# Side-chain edits in a minibinder against a NIPSNAP domain protein

The target is a NIPSNAP domain-containing protein from Chloroflexota, or possibly one domain of it.

Target sequence: MVGQLRIYTINNGMMENWLKLFNEVLIYKVLESGMEIQSAWVNEEKTKFIHIRTFNNKEEIEEIEAKFYGTDWWKENVDFIRSHHAHREIILIEPVMPS

The site combines helical residues, including Asn23, Ile27, Tyr28 and Leu31, with a loop at Gly34 and the strand residues Glu36 to Gln38. A 94-residue minibinder meets it mainly through its second and third helices.

Starting binder: MSFALRRVLEKMRGNGGLQRPILSHVRMFKGFLRYRLTNSGITEEELEKAIEIFLRSFLLNAKRRGWKVDVPDEELMEVFKEADREVREELRRQ

In silico complex, binder last:
Amino acid sequence: MVGQLRIYTINNGMMENWLKLFNEVLIYKVLESGMEIQSAWVNEEKTKFIHIRTFNNKEEIEEIEAKFYGTDWWKENVDFIRSHHAHREIILIEPVMPS
Amino acid sequence: MSFALRRVLEKMRGNGGLQRPILSHVRMFKGFLRYRLTNSGITEEELEKAIEIFLRSFLLNAKRRGWKVDVPDEELMEVFKEADREVREELRRQ
């Protein structure tokens, strides 16, 4: 199993709109691609959205990302989606404790 | 843990690869539902569609990996229906 730790810095005043977009729209696109989200968090200051995607292996990352980002829907909406983010940090991670 | 989820996990014990995806889908569903119930709300029709979408996503994940899911769709559906009841009960206690 491998994961991606994704940390999005959300533009000032946009966290509520971002969470609405994520939970009402993006979650269905996540599910359609077969992507798995282990957990999703917001920091105390409400400036960062933090989530972990999990995959069987690195090869699955490429396959699932092709399905998620390769659609006409994503191309038409990516600018609107990313307009909520000031910064995006993505770190490849692996488990070190049994689950 | 719900009775349905426990039974499904027991049936998947010989295929530990399936246990992670089903647990992840239940977790995602409960998070989704908690958000909807405390913010925008959700209709019965929307809930039924959401449950079907989460189930289909799990089955797609298993199919992509070439795995046979030896659990009836009805039993998997009950996992999500019980998760719905669990989230609503948790929110009533708050």

All structures and binding outcomes here are computed, not measured. Each mutant is made from, and compared with, the parent sequence, meaning the best design so far.

## Tyrosine in place of Met28

Binder Met28, in the second helix, rests against target Leu31, Glu36 and Ile37. Should tyrosine here be considered a gain-of-binding edit?

Prediction: No, a large loss of binding is expected. The mutant cannot be placed reliably on the target, so its contacts are unknown. The rigid ring may be too bulky for this space.

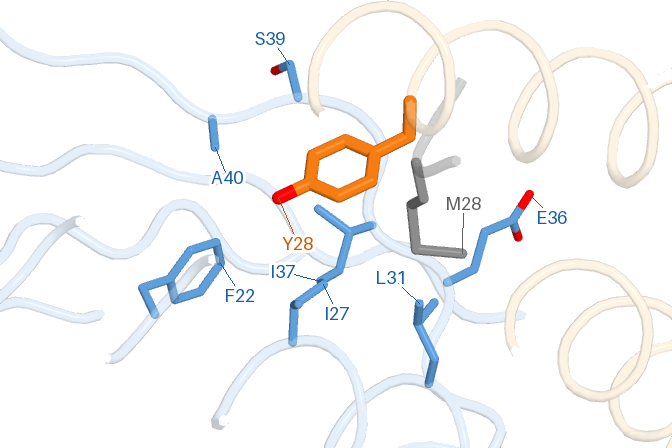
Tyrosine (orange) in place of Met28 (gray), with target residues in blue, including Ile27, Leu31, Glu36 and Ile37. Here and below, any dashes link polar atoms that lie close in one sampled model; the text follows the consensus of the predictions, so the two can differ.

## Threonine in place of Ser57

Binder Ser57, in the third helix, touches target Leu31 and hydrogen-bonds to its backbone. Is the threonine mutant expected to keep, gain or lose binding?

Prediction: It is likely to lose binding. Threonine touches target Leu31 and Glu32 but lacks the hydrogen bond. Its extra methyl group may hinder a close approach.

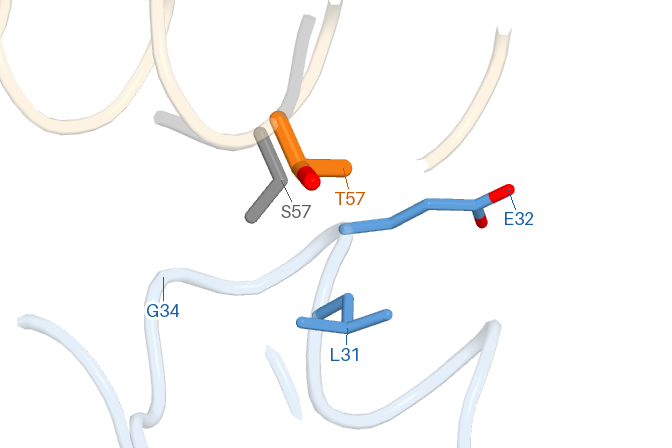
Threonine in place of Ser57, with target Leu31, Glu32 and Gly34.

## Leucine in place of Met28

Binder Met28 lies against target Leu31, Glu36 and Ile37. Were the binder to carry leucine here, how would it fare?

Prediction: Likely better than the parent sequence, so the edit is carried forward. Leucine contacts an entirely hydrophobic set of target residues: Ile27, Leu31 and Ile37. Its compact, branched shape probably fits them better than methionine or tyrosine does. Elsewhere, binder Ala50 and Leu60 gain contacts and Ser24 gains a hydrogen bond, while Arg20 loses one.

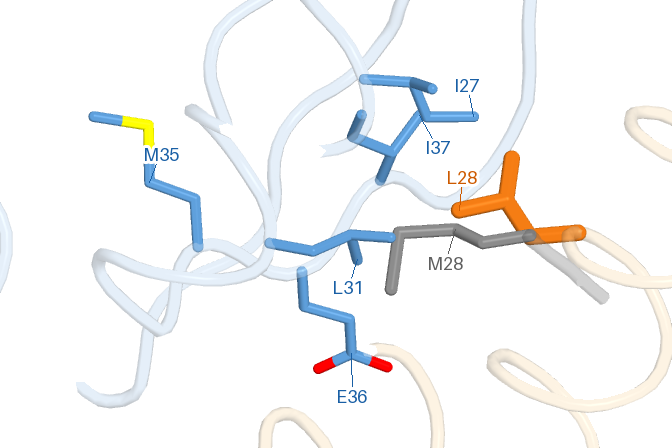
Leucine in place of Met28, with target Ile27, Leu31 and Ile37.

## Arginine in place of Ser24

Binder Ser24, in the second helix, touches and hydrogen-bonds to target Glu36. Would arginine hurt the binder's grip?

Prediction: No, it should improve it, and the edit joins the parent sequence. Arginine forms a salt bridge with target Glu36 and a hydrogen bond to the backbone of target Ser99. Binder His25, Ile53 and Arg64 gain contacts, though others lapse, including the hydrogen bond from binder Ser57. The benefit could come from arginine's reach or from this wider resettling.

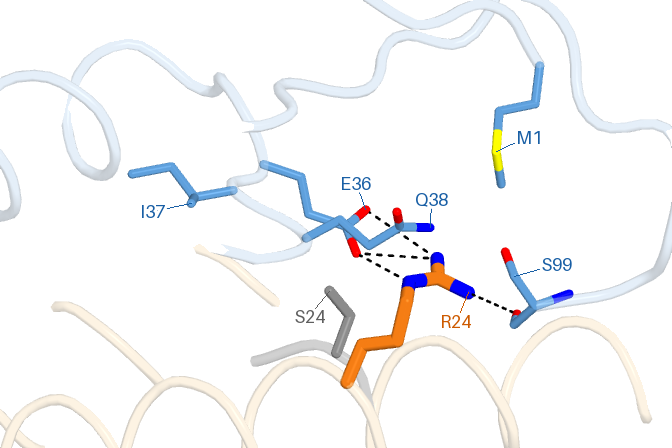
Arginine in place of Ser24, with target Glu36, Gln38 and Ser99.

## Methionine in place of Arg24

Binder Arg24 pairs with target Glu36 and bonds to the target backbone at Ser99. Does methionine here count as a gain-of-binding edit?

Prediction: No, modelled binding is about the same, and arginine stays. Methionine lies against target Glu36 and Gln38, while binder Leu28 regains contact with target Ile27. Packing may make up for the missing salt bridge.

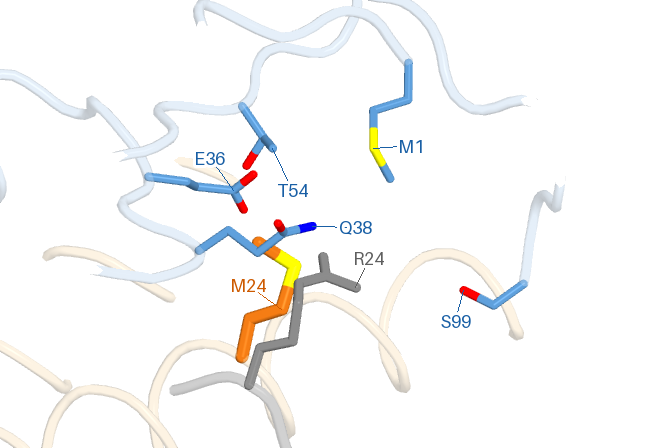
Methionine in place of Arg24, with target Glu36, Gln38 and Ser99.

## Leucine in place of Pro21 and asparagine in place of Phe32

In the binder's second helix, Pro21 makes no lasting target contact, while Phe32 leans on target Ile27 and Tyr28. With leucine and asparagine respectively, should the mutant keep, gain or lose binding?

Prediction: It is likely to gain binding, and both edits are carried forward. Leucine only grazes target Glu36. Asparagine retains the ring's contacts and adds hydrogen bonds to target Tyr28 and the backbone of target Asn23. Those bonds may help, as may removing a proline from a helix, but neither edit is tested alone.

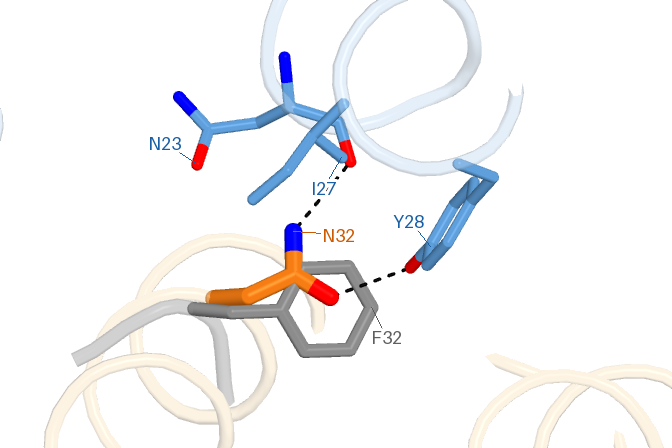
Asparagine in place of Phe32, with target Asn23, Ile27 and Tyr28.

## Arginine in place of Leu60

Binder Leu60, in the third helix, sits against target Gly34. How would a binder with arginine here fare?

Prediction: Likely on par with the parent sequence, which is retained. Arginine keeps that contact and hydrogen-bonds to the backbone of target Glu32. The new bond may merely replace one with water.

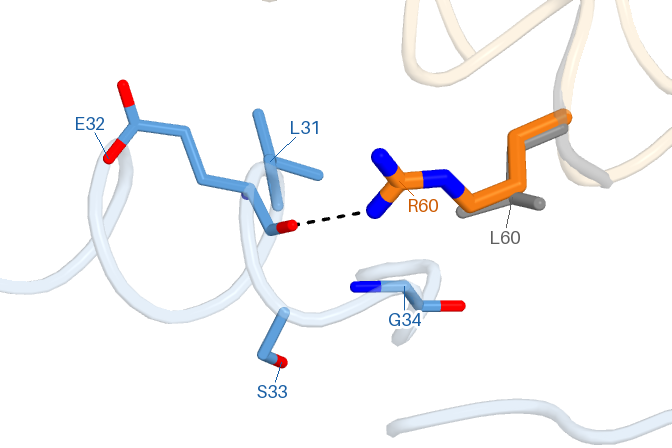
Arginine in place of Leu60, with target Glu32 and Gly34.

## Methionine in place of Asn32 and valine in place of Tyr35

Binder Asn32 hydrogen-bonds to target Asn23 and Tyr28. A turn along, binder Tyr35 covers target Leu19, Lys20 and Asn23, bonding to the lysine's backbone. Would methionine and valine, respectively, hurt the grip?

Prediction: Yes, they are expected to weaken binding greatly. Methionine touches target Ile27 and Tyr28 without hydrogen bonds, and valine reaches only target Asn23. Binder Arg36 also loses its bond to target Tyr28. Lost polar bonds and reduced packing may both contribute.

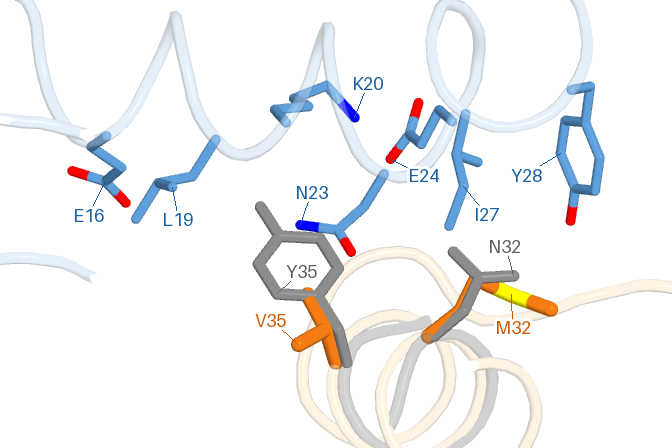
Methionine in place of Asn32 and valine in place of Tyr35, with target Lys20, Asn23, Ile27 and Tyr28.

## Glutamine in place of Arg24 and glycine in place of Asn32

Binder Arg24 engages target Glu36, Gln38 and Ser99, while binder Asn32 engages target Asn23, Ile27 and Tyr28. Should glutamine and glycine, respectively, make a gain-of-binding mutant?

Prediction: No, computed binding falls sharply. Glutamine only brushes target Glu36 and Gln38, and glycine scarcely reaches target Asn23. Glycine has no side chain to pack and tends to destabilize helices, so it is a plausible cause, but the edits' effects cannot be separated.

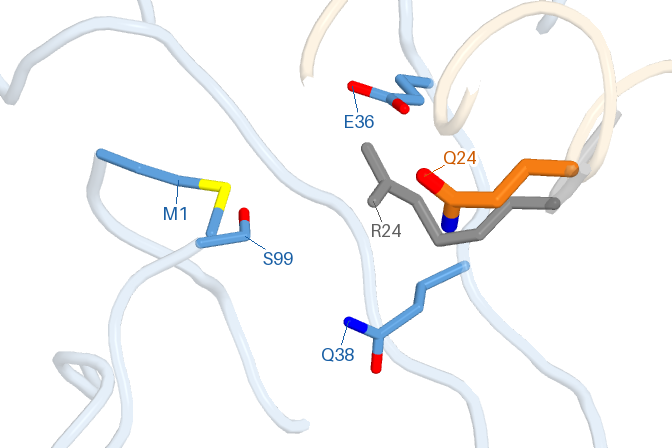
Glutamine in place of Arg24, with target Glu36, Gln38 and Ser99.

## Proline in place of Arg24

Binder Arg24 makes a salt bridge to target Glu36 and contacts target Gln38 and Ser99. Is the proline mutant expected to keep, gain or lose binding?

Prediction: It is likely to keep it, and the parent sequence stands. Proline only skims target Gln38, suggesting that the salt bridge is dispensable. The contacts do not explain why proline matches arginine when serine falls short.

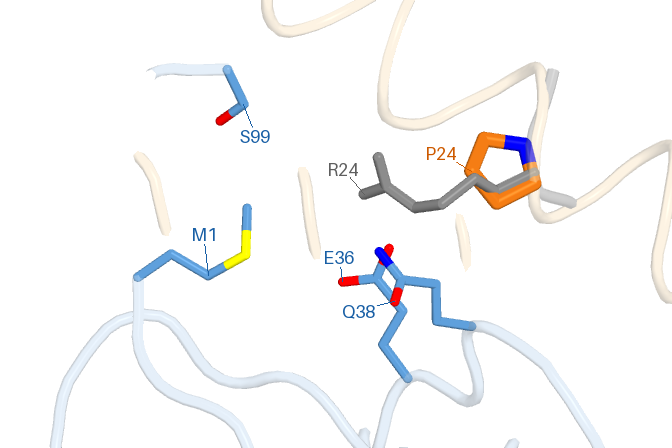
Proline in place of Arg24, with target Glu36, Gln38 and Ser99.

## Glutamine in place of Asn32

Binder Asn32 touches target Ile27 and Tyr28, hydrogen-bonding to the latter and to the target backbone at Asn23. Were it glutamine, how would the binder fare?

Prediction: Likely worse than the parent sequence. Glutamine makes the same contacts, but binder Leu28 loses target Leu31, and target Tyr28 loses a hydrogen bond from binder Arg36 and packing from binder Phe54. The extra methylene may nudge these neighbors out of position.

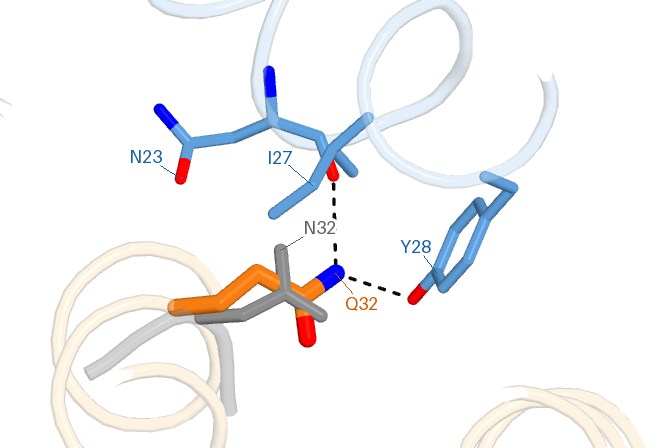
Glutamine in place of Asn32, with target Asn23, Ile27 and Tyr28.

## Phenylalanine in place of Tyr35

Binder Tyr35 lies across target Leu19, Lys20 and Asn23 and hydrogen-bonds to the lysine's backbone. Would phenylalanine loosen the grip?

Prediction: No, binding should hold steady, and tyrosine stays. The ring keeps its packing partners, although the backbone bond disappears, as does one between binder Ser40 and target Glu24. The ring apparently matters more than its hydroxyl.

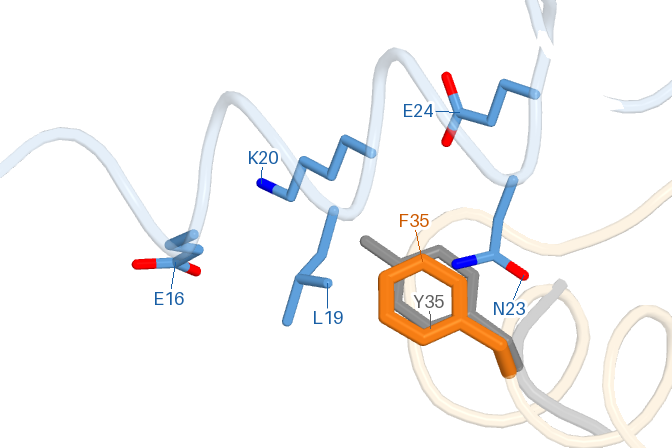
Phenylalanine in place of Tyr35, with target Leu19, Lys20 and Asn23.

## Valine in place of both Phe54 and Ser57

In the binder's third helix, Phe54 and Ser57 both touch target Leu31, and the ring also meets target Tyr28. Should valine at both positions be considered a gain-of-binding change?

Prediction: No, a large loss is expected. Binder Val54 has no stable target contact, while Val57 still touches target Leu31. A gap at the first position and crowding at the second could each contribute.

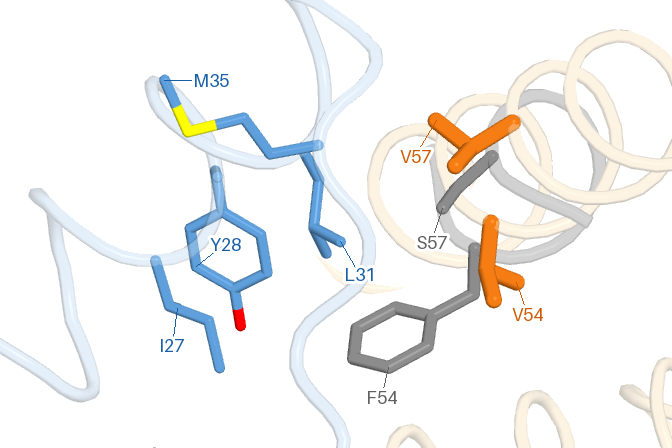
Valine in place of both Phe54 and Ser57, with target Tyr28 and Leu31.

## Glutamate in place of Arg27 and isoleucine in place of Leu60

Binder Arg27, in the second helix, just grazes target Gln38, and binder Leu60 rests on target Gly34. With glutamate and isoleucine respectively, is binding likely to be kept, gained or lost?

Prediction: It is likely to be kept, and neither edit is adopted. Glutamate makes no consistent target contact, and isoleucine only brushes target Gly34. Both positions seem peripheral.

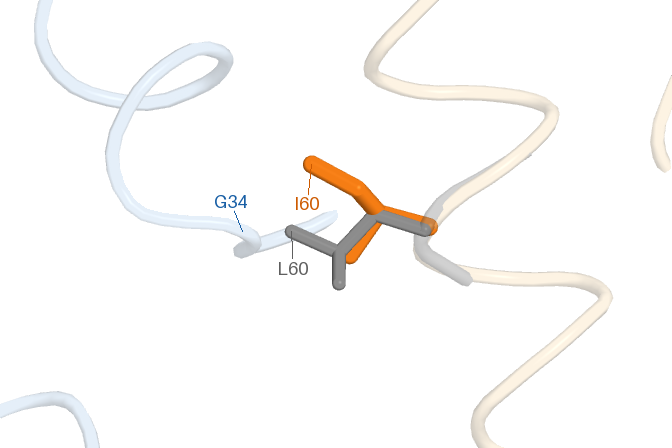
Isoleucine in place of Leu60, with target Gly34.

## Aspartate in place of Leu28 and glutamate in place of Arg64

Binder Leu28 nestles among target Ile27, Leu31 and Ile37. Binder Arg64, in the third helix, contacts target Gly34, Asn56, Glu60 and Ile64. How would the binder fare with aspartate and glutamate, respectively?

Prediction: Likely far worse than the parent sequence. No dependable bound arrangement emerges. Burying aspartate among hydrophobic side chains is probably costly, and glutamate may repel target Glu60, but neither effect is isolated.

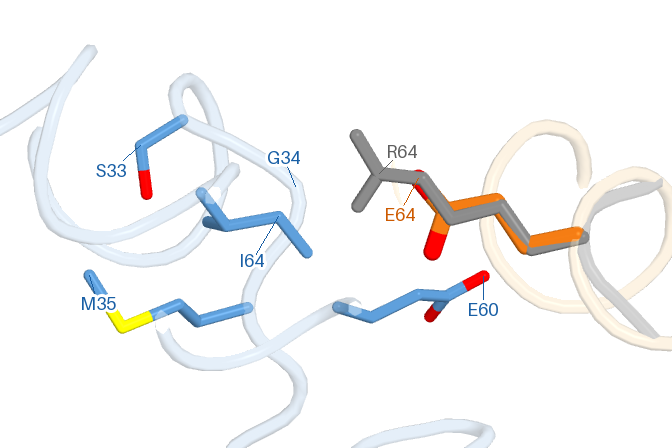
Glutamate in place of Arg64, laid onto the pose of the parent sequence, with target Gly34, Glu60 and Ile64.

## Glutamate in place of Ser57

Binder Ser57 sits against target Leu31. Would glutamate here hurt the binder's grip?

Prediction: Yes, it is expected to weaken binding. Glutamate still touches target Leu31, but binder Arg20 loses target Pro98, and binder Arg24 loses target Gln38 and Ser99. As with threonine, a larger side chain may disturb a close fit.

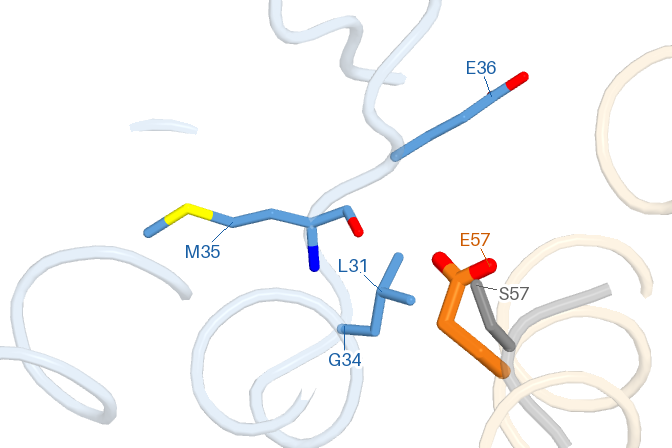
Glutamate in place of Ser57, with target Leu31, Gly34 and Glu36.

## What this target wants from a binder

The best design carries leucine in place of Pro21, arginine in place of Ser24, leucine in place of Met28 and asparagine in place of Phe32. Its predicted binding is far better than the starting binder's, and its interface is modelled with confidence.

Final binder: MSFALRRVLEKMRGNGGLQRLILRHVRLFKGNLRYRLTNSGITEEELEKAIEIFLRSFLLNAKRRGWKVDVPDEELMEVFKEADREVREELRRQ

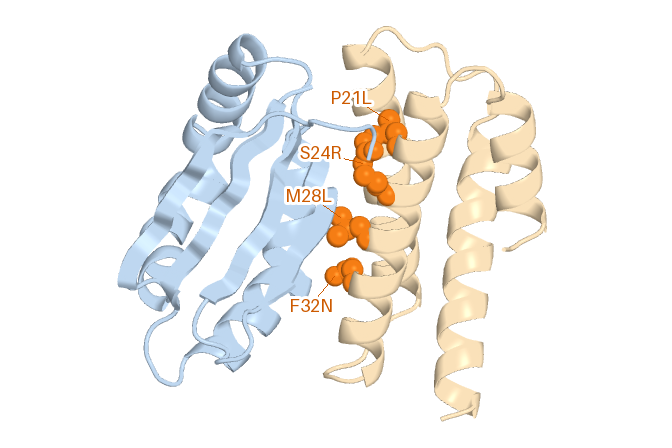
The final complex, with the target pale blue, the binder pale orange and side chains that differ from the start as orange spheres.

The predictions favor a close fit around the target helix bearing Ile27, Tyr28 and Leu31. On the binder's second helix, that means leucine at position 28 for hydrophobic packing, asparagine's short amide at 32 for hydrogen bonds, and an aromatic ring at 35. On the third helix, they favor small serine at 57 and probably phenylalanine at 54, although that position, like 21, is edited only alongside another.

Binder position 24 is more permissive: arginine outranks serine, yet methionine and proline do about as well as arginine. Positions 27 and 60 also tolerate the edits tried.

The predictions disfavor tyrosine at binder position 28, glutamine at 32 and larger side chains at 57. Paired edits also suggest avoiding acidic residues at 28 and 64, methionine or glycine at 32, and valine in place of the rings at 35 and 54.